The target is UPF0292 protein AF_0905 from Archaeoglobus fulgidus.

Target sequence: MEDYKPFFEAIDELKEKSENGWVVVVEGKKDVRSLRAIGVSGEIVVFTGYASTADTLKDRKVIILTDSDAKGMEIEKGLVEALKTYGKIPDVEIKRKIFSNVRKEISKVEEISAFYEKISGIEL

Starting antibody Fv, with heavy (HC) and light (LC) chains each numbered sequentially: VH: QVQLVQSGAEVKKPGASVKVSCKGSGYTFKFYDIHWVRQAPGQRLEWIGEIIVIINIAKYNQKFKGRVTLTVDISASTAYMELSSLRSEDTAVYYCARGNDKIGRALDIWGQGTLVTVSS VL: DVVMTQSPLSLPVTPGEPASISCRSSQSLLHSNGNTYLNWYLQKPGQSPQLLIYGVSNRASGVPDRFSGSGSGTDFTLKISRVEAEDVGVYYCMQALQLPPTFGQGTKVEIK

Predicted structure:
Amino acid sequence: MEDYKPFFEAIDELKEKSENGWVVVVEGKKDVRSLRAIGVSGEIVVFTGYASTADTLKDRKVIILTDSDAKGMEIEKGLVEALKTYGKIPDVEIKRKIFSNVRKEISKVEEISAFYEKISGIEL
Amino acid sequence: QVQLVQSGAEVKKPGASVKVSCKGSGYTFKFYDIHWVRQAPGQRLEWIGEIIVIINIAKYNQKFKGRVTLTVDISASTAYMELSSLRSEDTAVYYCARGNDKIGRALDIWGQGTLVTVSS
Amino acid sequence: DVVMTQSPLSLPVTPGEPASISCRSSQSLLHSNGNTYLNWYLQKPGQSPQLLIYGVSNRASGVPDRFSGSGSGTDFTLKISRVEAEDVGVYYCMQALQLPPTFGQGTKVEIK
């Protein structure tokens, strides 16, 4: 049986930071819906490009939550580099905690709400 | 004023290379992308590639099969396009354009164009 | 590649009359981020292209309000409510959703 406690702890950390002014960056609108379904209540920004997204976020506390696949890692790395030009270091560890603890059952942010519902037994 | 100024016209023989420069002024160069687009006589516009200046990453149209290299010198506010192994069908006007991802990934400022003629 | 198809390819107009240009894409231009990546450019004779409309319907800075864009999904339209002499040139639609970005064939607008 898989131990999902670290996954739930990472989700709780995400929700707490979101409530405390951290902005979450995602790849698309389905990701926004997934995160809202599990209770992420703060600002969520959809990635539109490196320069535009970094400019929007240059004065903010940022969590990067892109998919755990090659494209999502490319976006994450590029956005970290773009934010560095403003002297900002975004949180990339919450994403690692979420996905490393579910061992390839999911790789996309849009899958989080359905997976959460499945393993918790809580209907969202 | 915001502008992009390109290097002058070039005449080349088949098999040679050409390098076109594009100097931006009137704006913060690293906060926008630079795209390269060409137009052969009587033909539609054709996208060659872009350089995402803020992270220094180039993306290319695969049609050019590694014949094109895009680079940037941020300190000089200048982008470069090098096209190698030239053929007669590469004869075209080559444009640089500023990419603005805040407004639909639109090419909102264009250079004046650089005519490249490839003839034997 | 996403194919962009314009019609008509040639559009002779009388000054003061309306003009309409159609652009069709081979697949939807709606991105998962909610944006539709369809832009319009005008290339006046002897000049570089210039941005007219971005994101289907938004006029670029300095573009007169006689220019309007509309459409969704795969079908888009550029309209000029009253054509003026300075509006002559070739109009291009462009998709910026997928690499490579691609242009339509162009629509040559000229005074008849």

All structures and binding effects described here were predicted by computation, not measured.

## Variant 1: four edits in three loops

HC Ile54→Leu + HC Arg105→Trp + LC Ala96→Ser + LC Leu97→Val moved predicted binding upward. HC Arg105 had only grazed target Thr48, whereas tryptophan packed against it and hydrogen-bonded to its backbone. HC Leu54 kept isoleucine's contacts with target Tyr50 and Ala82 and exchanged Ala51 for Glu81. Neither LC position made steady contact, and HC Lys102 lost its salt bridge to target Asp55.

The indole's combination of a broad surface and a hydrogen-bond donor may have helped, but no edit was tested alone. All four entered the parent sequence, the best design so far.

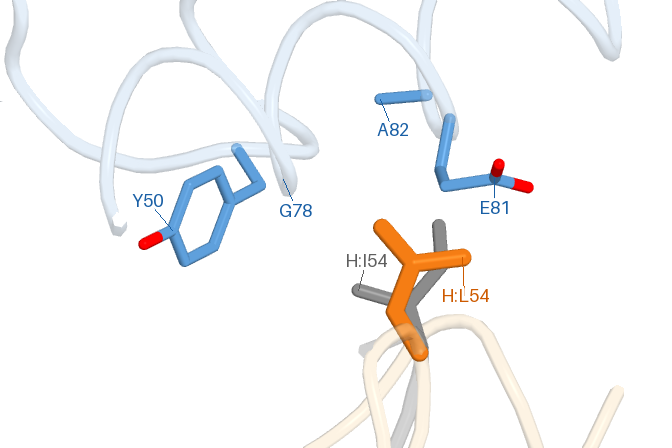
HC Ile54→Leu (old side chain gray, new orange) with target Tyr50, Gly78, Glu81 and Ala82 (blue), the old binder overlaid on the new pose. Dashes in these pictures mark polar contacts in a single prediction; the text follows the consensus of the predictions, so the two can differ.

## Variant 2: CDR-H1, CDR-H2 and CDR-L1

Once HC Lys30→Gln + HC Ile52→Tyr + LC Ser32→Asn + LC Asn33→Leu were introduced, the antibody became a far weaker predicted binder. HC Ile52 had rested against target Tyr50, and LC Ser32 had shared a backbone hydrogen bond with target Lys29, while the other two positions made only glancing contact. The variant could not be placed reliably, so its contacts could not identify the cause. The edits were dropped.

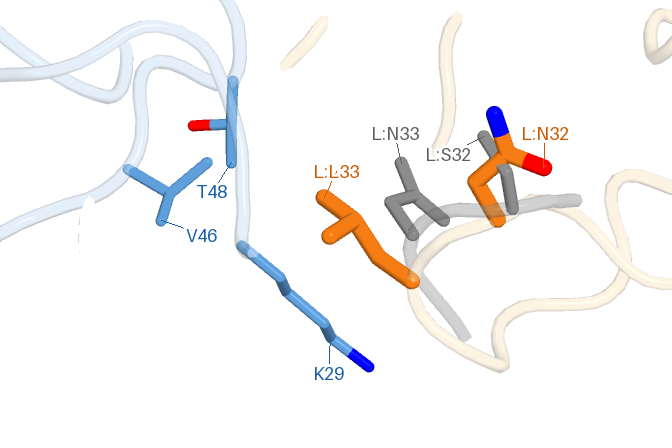
LC Ser32→Asn + LC Asn33→Leu with target Lys29, Val46 and Thr48, the old binder overlaid on the new pose.

## Variant 3: HC Asp101→Asn

After HC Asp101→Asn, the binder showed a large loss in predicted affinity relative to the parent sequence. This CDR-H3 aspartate had nestled against target Gly49 and Ala51, hydrogen-bonding to the backbone of Tyr50, Ala51 and Ser52 and to the Ser52 side chain. Those residues begin a helix, where exposed backbone NH groups tend to favor a negative charge. Losing that charge was a plausible cause, although no dependable pose emerged. Aspartate stayed.

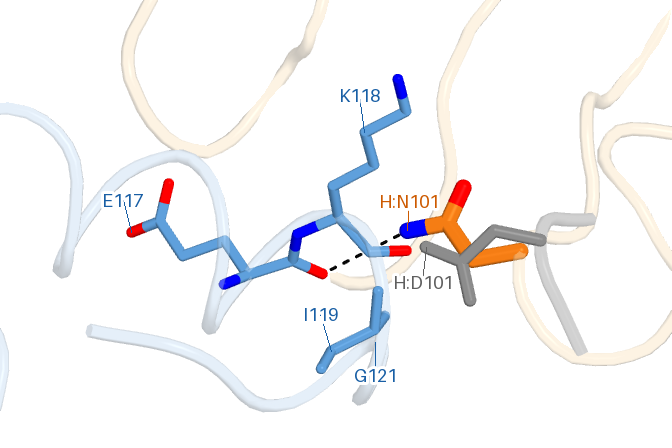
HC Asp101→Asn with target Glu117, Lys118 and Ile119, the old binder overlaid on the new pose.

## Variant 4: LC Tyr37→Asn

Introducing LC Tyr37→Asn lowered predicted affinity. Tyrosine had only brushed target Thr48, and asparagine made no steady contact. However, HC Trp105 shifted its packing from target Thr48 to Gly49, and HC Ile55 stopped packing against target Glu81. The aromatic ring may therefore have supported other interface residues, and it was retained.

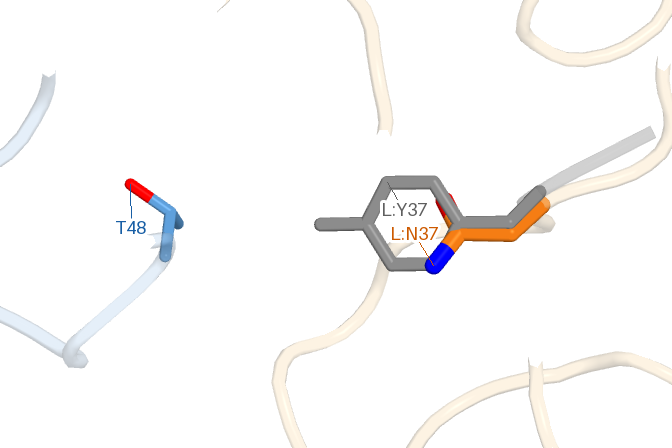
LC Tyr37→Asn with target Thr48.

## Variant 5: LC Asn33→Leu

Compared with the parent sequence, the binder carrying LC Asn33→Leu showed a large loss of computed affinity. Asparagine had lightly touched target Glu27, Lys29, Val46, Phe47 and Thr48; with leucine, the binding pose was uncertain. Leucine is similar in size but nonpolar, suggesting that the amide mattered. This rejected edit could by itself have accounted for variant 2.

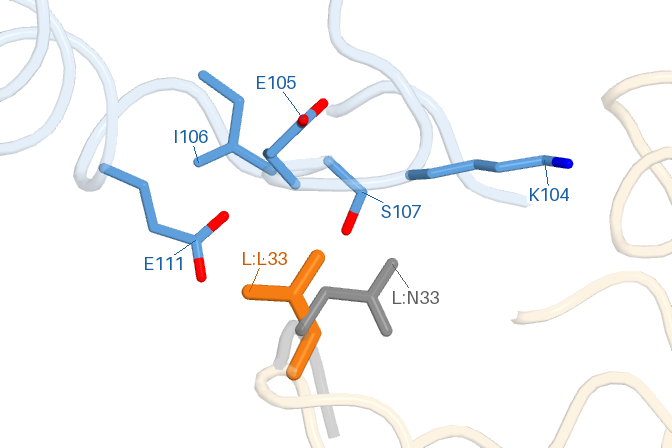
LC Asn33→Leu with target Lys104, Glu105, Ile106 and Ser107, the old binder overlaid on the new pose.

## Variant 6: HC Asp101→Tyr

The HC Asp101→Tyr variant was predicted to bind far less strongly. No trustworthy pose was found, but a bulky, neutral ring probably could not reproduce aspartate's compact hydrogen bonding to target Tyr50, Ala51 and Ser52. The parent sequence was unchanged.

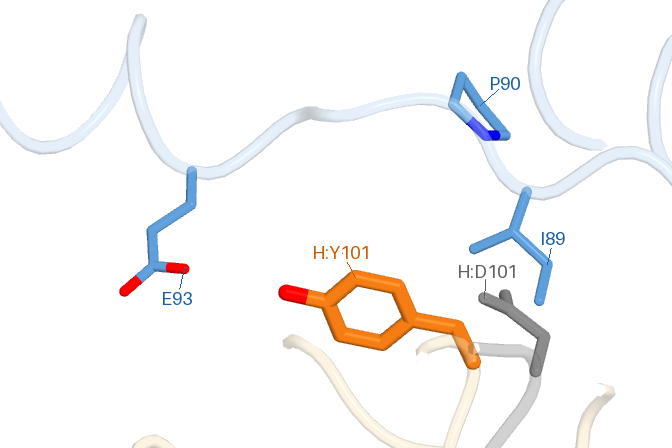
HC Asp101→Tyr with target Ile89, Pro90 and Glu93, the old binder overlaid on the new pose.

## Variant 7: HC Phe31→Met

With HC Phe31→Met, predicted binding went up. In CDR-H1, phenylalanine had leaned on target Thr85; methionine instead met target Ala51, beside the anchor formed by HC Asp101. HC Trp105 also gained packing against target Gly49. A flexible nonpolar chain may have fitted around alanine's small methyl group more easily than a rigid ring. The edit joined the parent sequence.

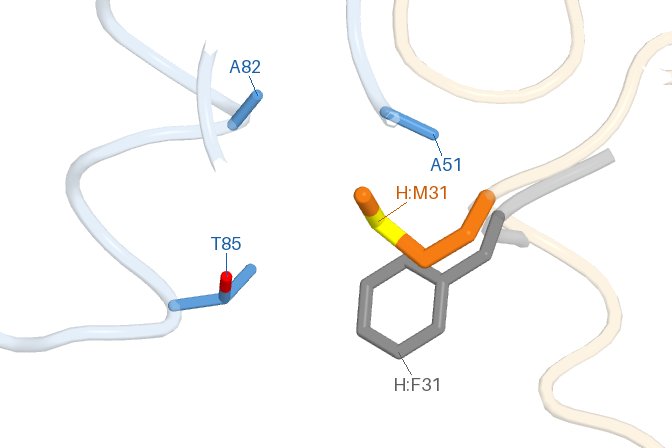
HC Phe31→Met with target Ala51, Ala82 and Thr85.

## Variant 8: CDR-H3 and LC position 29

Once HC Asp101→Leu + HC Lys102→Val + HC Trp105→Thr + LC Leu29→Phe were introduced, the antibody became a weaker predicted binder. The three HC residues had gripped the target between Thr48 and Asp55. In the variant's different pose, HC Leu101 met target Ser100 and Arg103, HC Val102 met target Asp69 and Met73, and HC Thr105 grazed target Arg103. LC position 29 had no steady contact in either design.

Removing CDR-H3's hydrogen bonds probably released the original site, though individual effects could not be separated. None of the edits was kept.

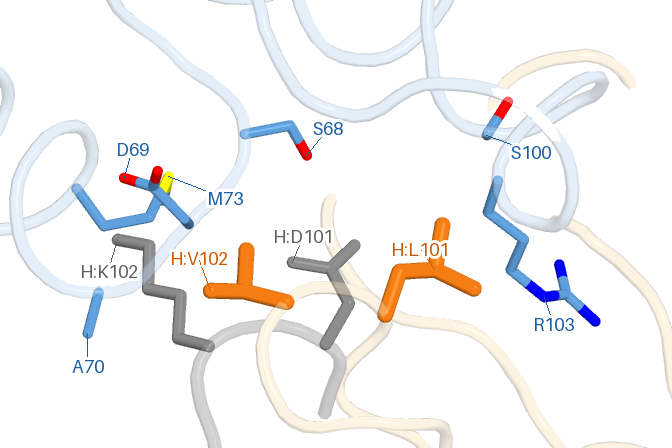
HC Asp101→Leu + HC Lys102→Val with target Asp69, Met73, Ser100 and Arg103, the old binder overlaid on the new pose.

## Variant 9: LC Ser32→Gln

After LC Ser32→Gln, the binder showed a gain in predicted affinity over the parent sequence. The hydrogen bond to target Lys29, made between backbones, survived the side-chain swap. Glutamine also packed against the target loop at Glu27 and Gly28. Its greater reach apparently added contact while remaining polar enough for these charged surroundings. The edit was carried forward.

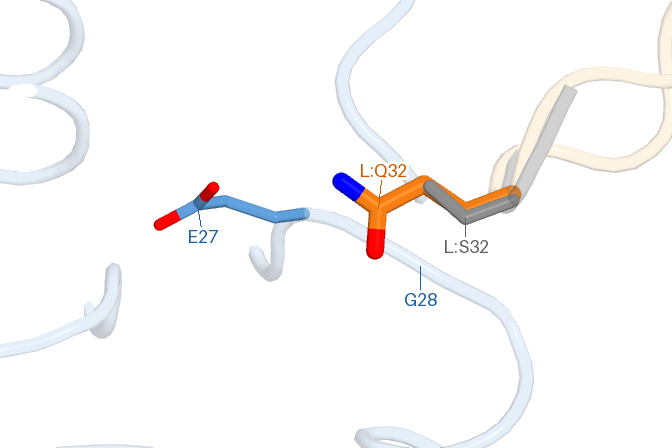
LC Ser32→Gln with target Glu27 and Gly28.

## Variant 10: HC Asp101→Asn revisited

Introducing HC Asp101→Asn into the updated parent sequence sharply lowered predicted affinity. This time the pose could be interpreted: asparagine kept the hydrogen bonds to target Ser52 but lost those to the Tyr50 and Ala51 backbone, along with packing against Gly49 and Ala51. HC Met31 also lost its hold on target Ala51.

Asparagine replaces one accepting oxygen with a donating NH2 and removes the charge, which likely made it a poorer cap for the helix. The edit was again rejected.

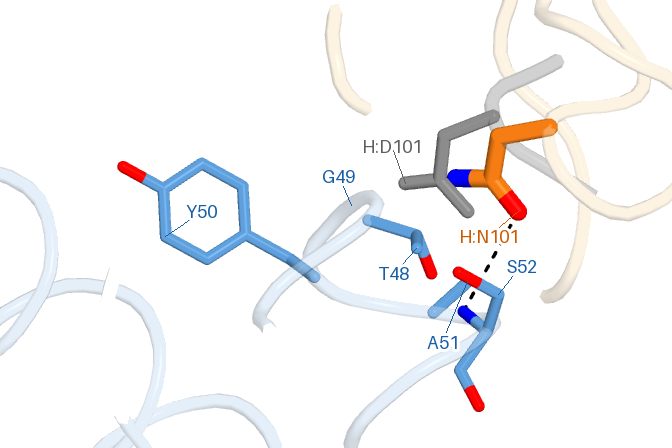
HC Asp101→Asn with target Thr48 through Ser52.

## Variant 11: CDR-H3 and LC position 32

Compared with the parent sequence, the binder carrying HC Asp101→Leu + HC Lys102→Val + HC Trp105→Arg + LC Gln32→Ser showed a large loss of predicted affinity. The edits removed the helix-capping aspartate, the lysine lying against target Ala51, Ser52 and Asp55, the tryptophan at target Thr48, and the glutamine at target Glu27. No reliable pose resulted, leaving each edit's share unknown. The set was discarded.

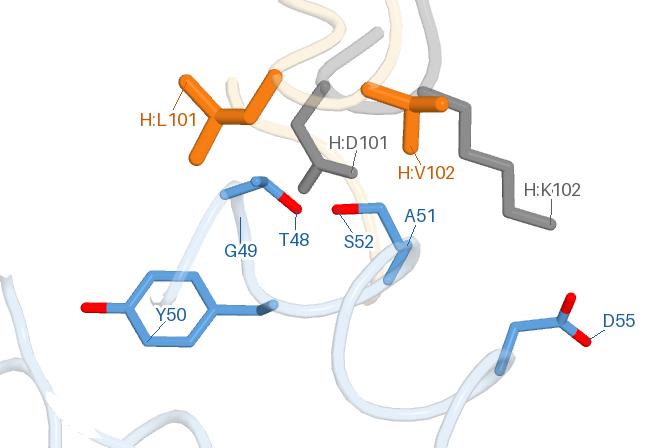
HC Asp101→Leu + HC Lys102→Val with target Thr48 through Ser52 and Asp55.

## Variant 12: LC Asn33→Ser

The LC Asn33→Ser variant was computed to bind far less strongly. In the parent sequence, LC Asn33 now hydrogen-bonded to the backbone of target Phe47. Serine merely skimmed that residue and others nearby. Polarity alone seemed insufficient, perhaps because the shorter side chain could not reach to form the bond. Asparagine stayed.

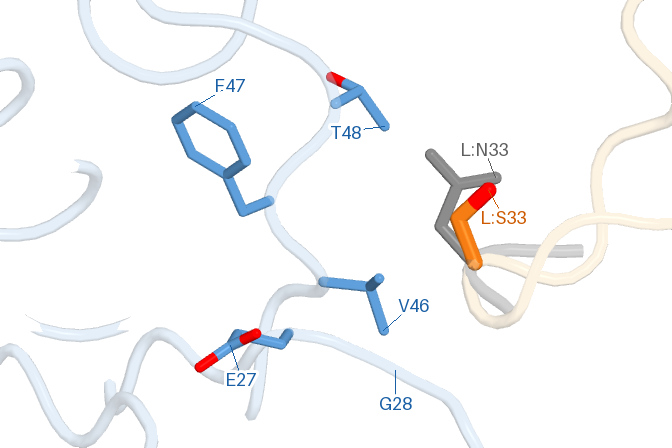
LC Asn33→Ser with target Glu27, Gly28, Val46, Phe47 and Thr48.

## Variant 13: LC Gly34→Gln

LC Gly34→Gln moved predicted binding downward. Glutamine packed against target Lys29, which glycine had scarcely reached, but HC Trp105 lost its packing against target Thr48. The added side chain may have nudged the binder out of position, or CDR-L1 may have needed glycine's backbone freedom. The edit was not adopted.

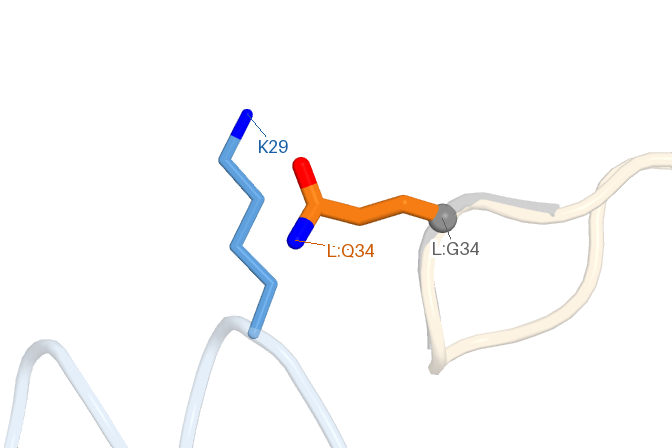
LC Gly34→Gln with target Lys29.

## Variant 14: LC Asn33→Lys

Once LC Asn33→Lys was introduced, the antibody became a far weaker predicted binder. Lysine hydrogen-bonded to the target backbone at Glu27 instead of Phe47. HC Lys30 gained a hydrogen bond to target Thr85, but HC Ile55 exchanged target Gly78 and Glu81 for Glu74, and HC Trp105 no longer packed against target Thr48. Accommodating the long, charged chain probably shifted the wider interface. The parent sequence stood.

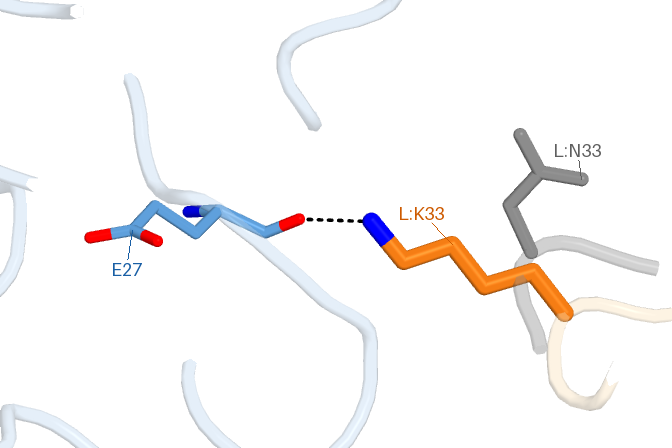
LC Asn33→Lys with target Glu27, the old binder overlaid on the new pose.

## Variant 15: LC Pro101→Lys

After LC Pro101→Lys, the binder showed a gain in computed affinity over the parent sequence. Neither residue at this CDR-L3 position touched the target steadily, so the contacts did not explain the gain. The edit was kept.

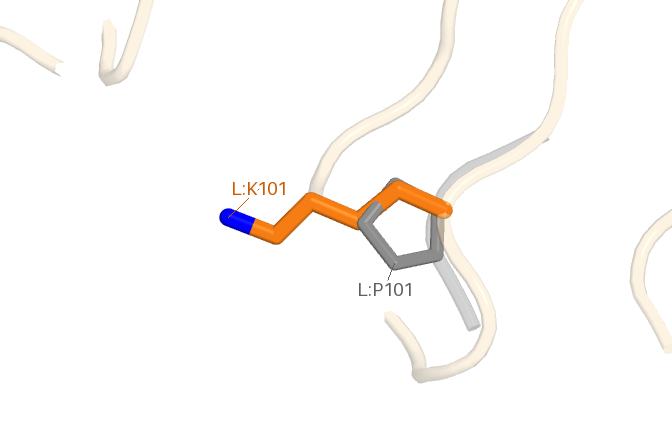
LC Pro101→Lys, with no target residue close enough to draw.

## Variant 16: CDR-H2, CDR-H3 and CDR-L1

Introducing HC Leu54→His + HC Ile57→Tyr + HC Trp105→Thr + LC Tyr37→Ser greatly lowered predicted affinity. HC Leu54 had sat among target Tyr50, Gly78, Glu81 and Ala82, and HC Ile57 against target Glu74. HC Trp105 had held target Thr48, which LC Tyr37 brushed. Disturbing both patches together may have been too costly, but the new pose was too uncertain to tell. The edits were dropped.

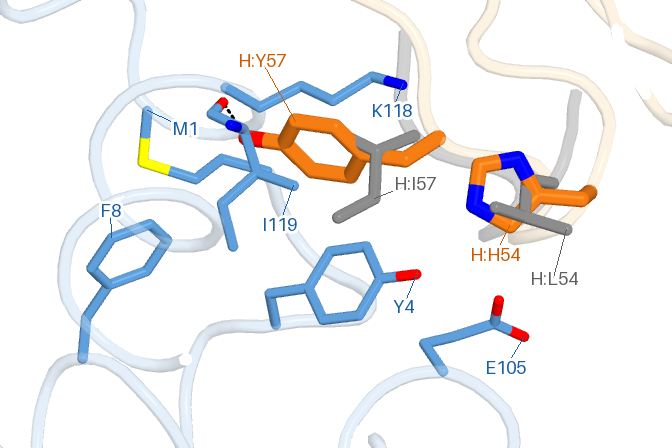
HC Leu54→His + HC Ile57→Tyr with target Met1, Tyr4, Phe8 and Ile119, the old binder overlaid on the new pose.

## The final design

Variant 15 was the best overall, with a confidently modelled interface and far better predicted binding than the starting antibody. It carried HC Phe31→Met + HC Ile54→Leu + HC Arg105→Trp + LC Ser32→Gln + LC Ala96→Ser + LC Leu97→Val + LC Pro101→Lys.

Final sequence: VH: QVQLVQSGAEVKKPGASVKVSCKGSGYTFKMYDIHWVRQAPGQRLEWIGEIIVLINIAKYNQKFKGRVTLTVDISASTAYMELSSLRSEDTAVYYCARGNDKIGWALDIWGQGTLVTVSS VL: DVVMTQSPLSLPVTPGEPASISCRSSQSLLHQNGNTYLNWYLQKPGQSPQLLIYGVSNRASGVPDRFSGSGSGTDFTLKISRVEAEDVGVYYCMQSVQLPKTFGQGTKVEIK

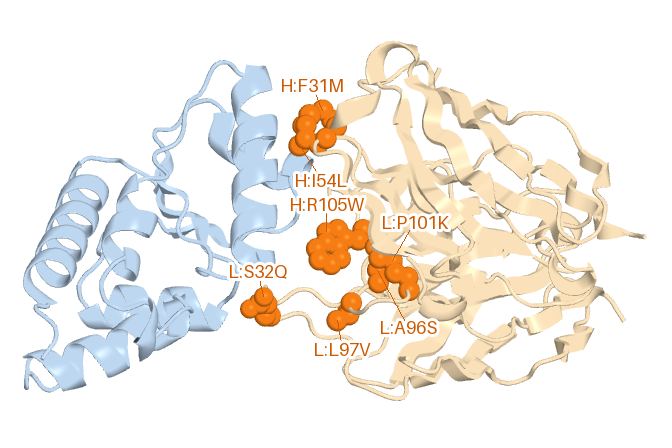
The final complex, with the target pale blue, the binder pale orange and side chains differing from the start as orange spheres.

Above all, the predictions favored two precise polar contacts with the target backbone: the carboxylate of HC Asp101 at Tyr50 through Ser52, and the amide of LC Asn33 at Phe47. Around these, they favored flexible, nonpolar HC Met31 against target Ala51 and Ala82, and long, polar LC Gln32 at target Glu27 and Gly28. LC Lys101 was preferred without any steady contact.

The favored interface also placed aromatic HC Trp105 on target Thr48 and the long chain of HC Lys102 along target Ala51, Ser52 and Asp55. Aliphatic HC Ile52, Leu54, Ile55 and Ile57 covered target Tyr50 and the helix face from Glu74 to Ala82, where HC Lys59 formed a salt bridge with target Glu74. None of these binder positions was varied alone.

The predictions argued against replacing either polar anchor, even conservatively, or stripping CDR-H3 of its hydrogen bonds. They also disfavored shrinking LC Tyr37 or enlarging LC Gly34, although both hardly touched the target.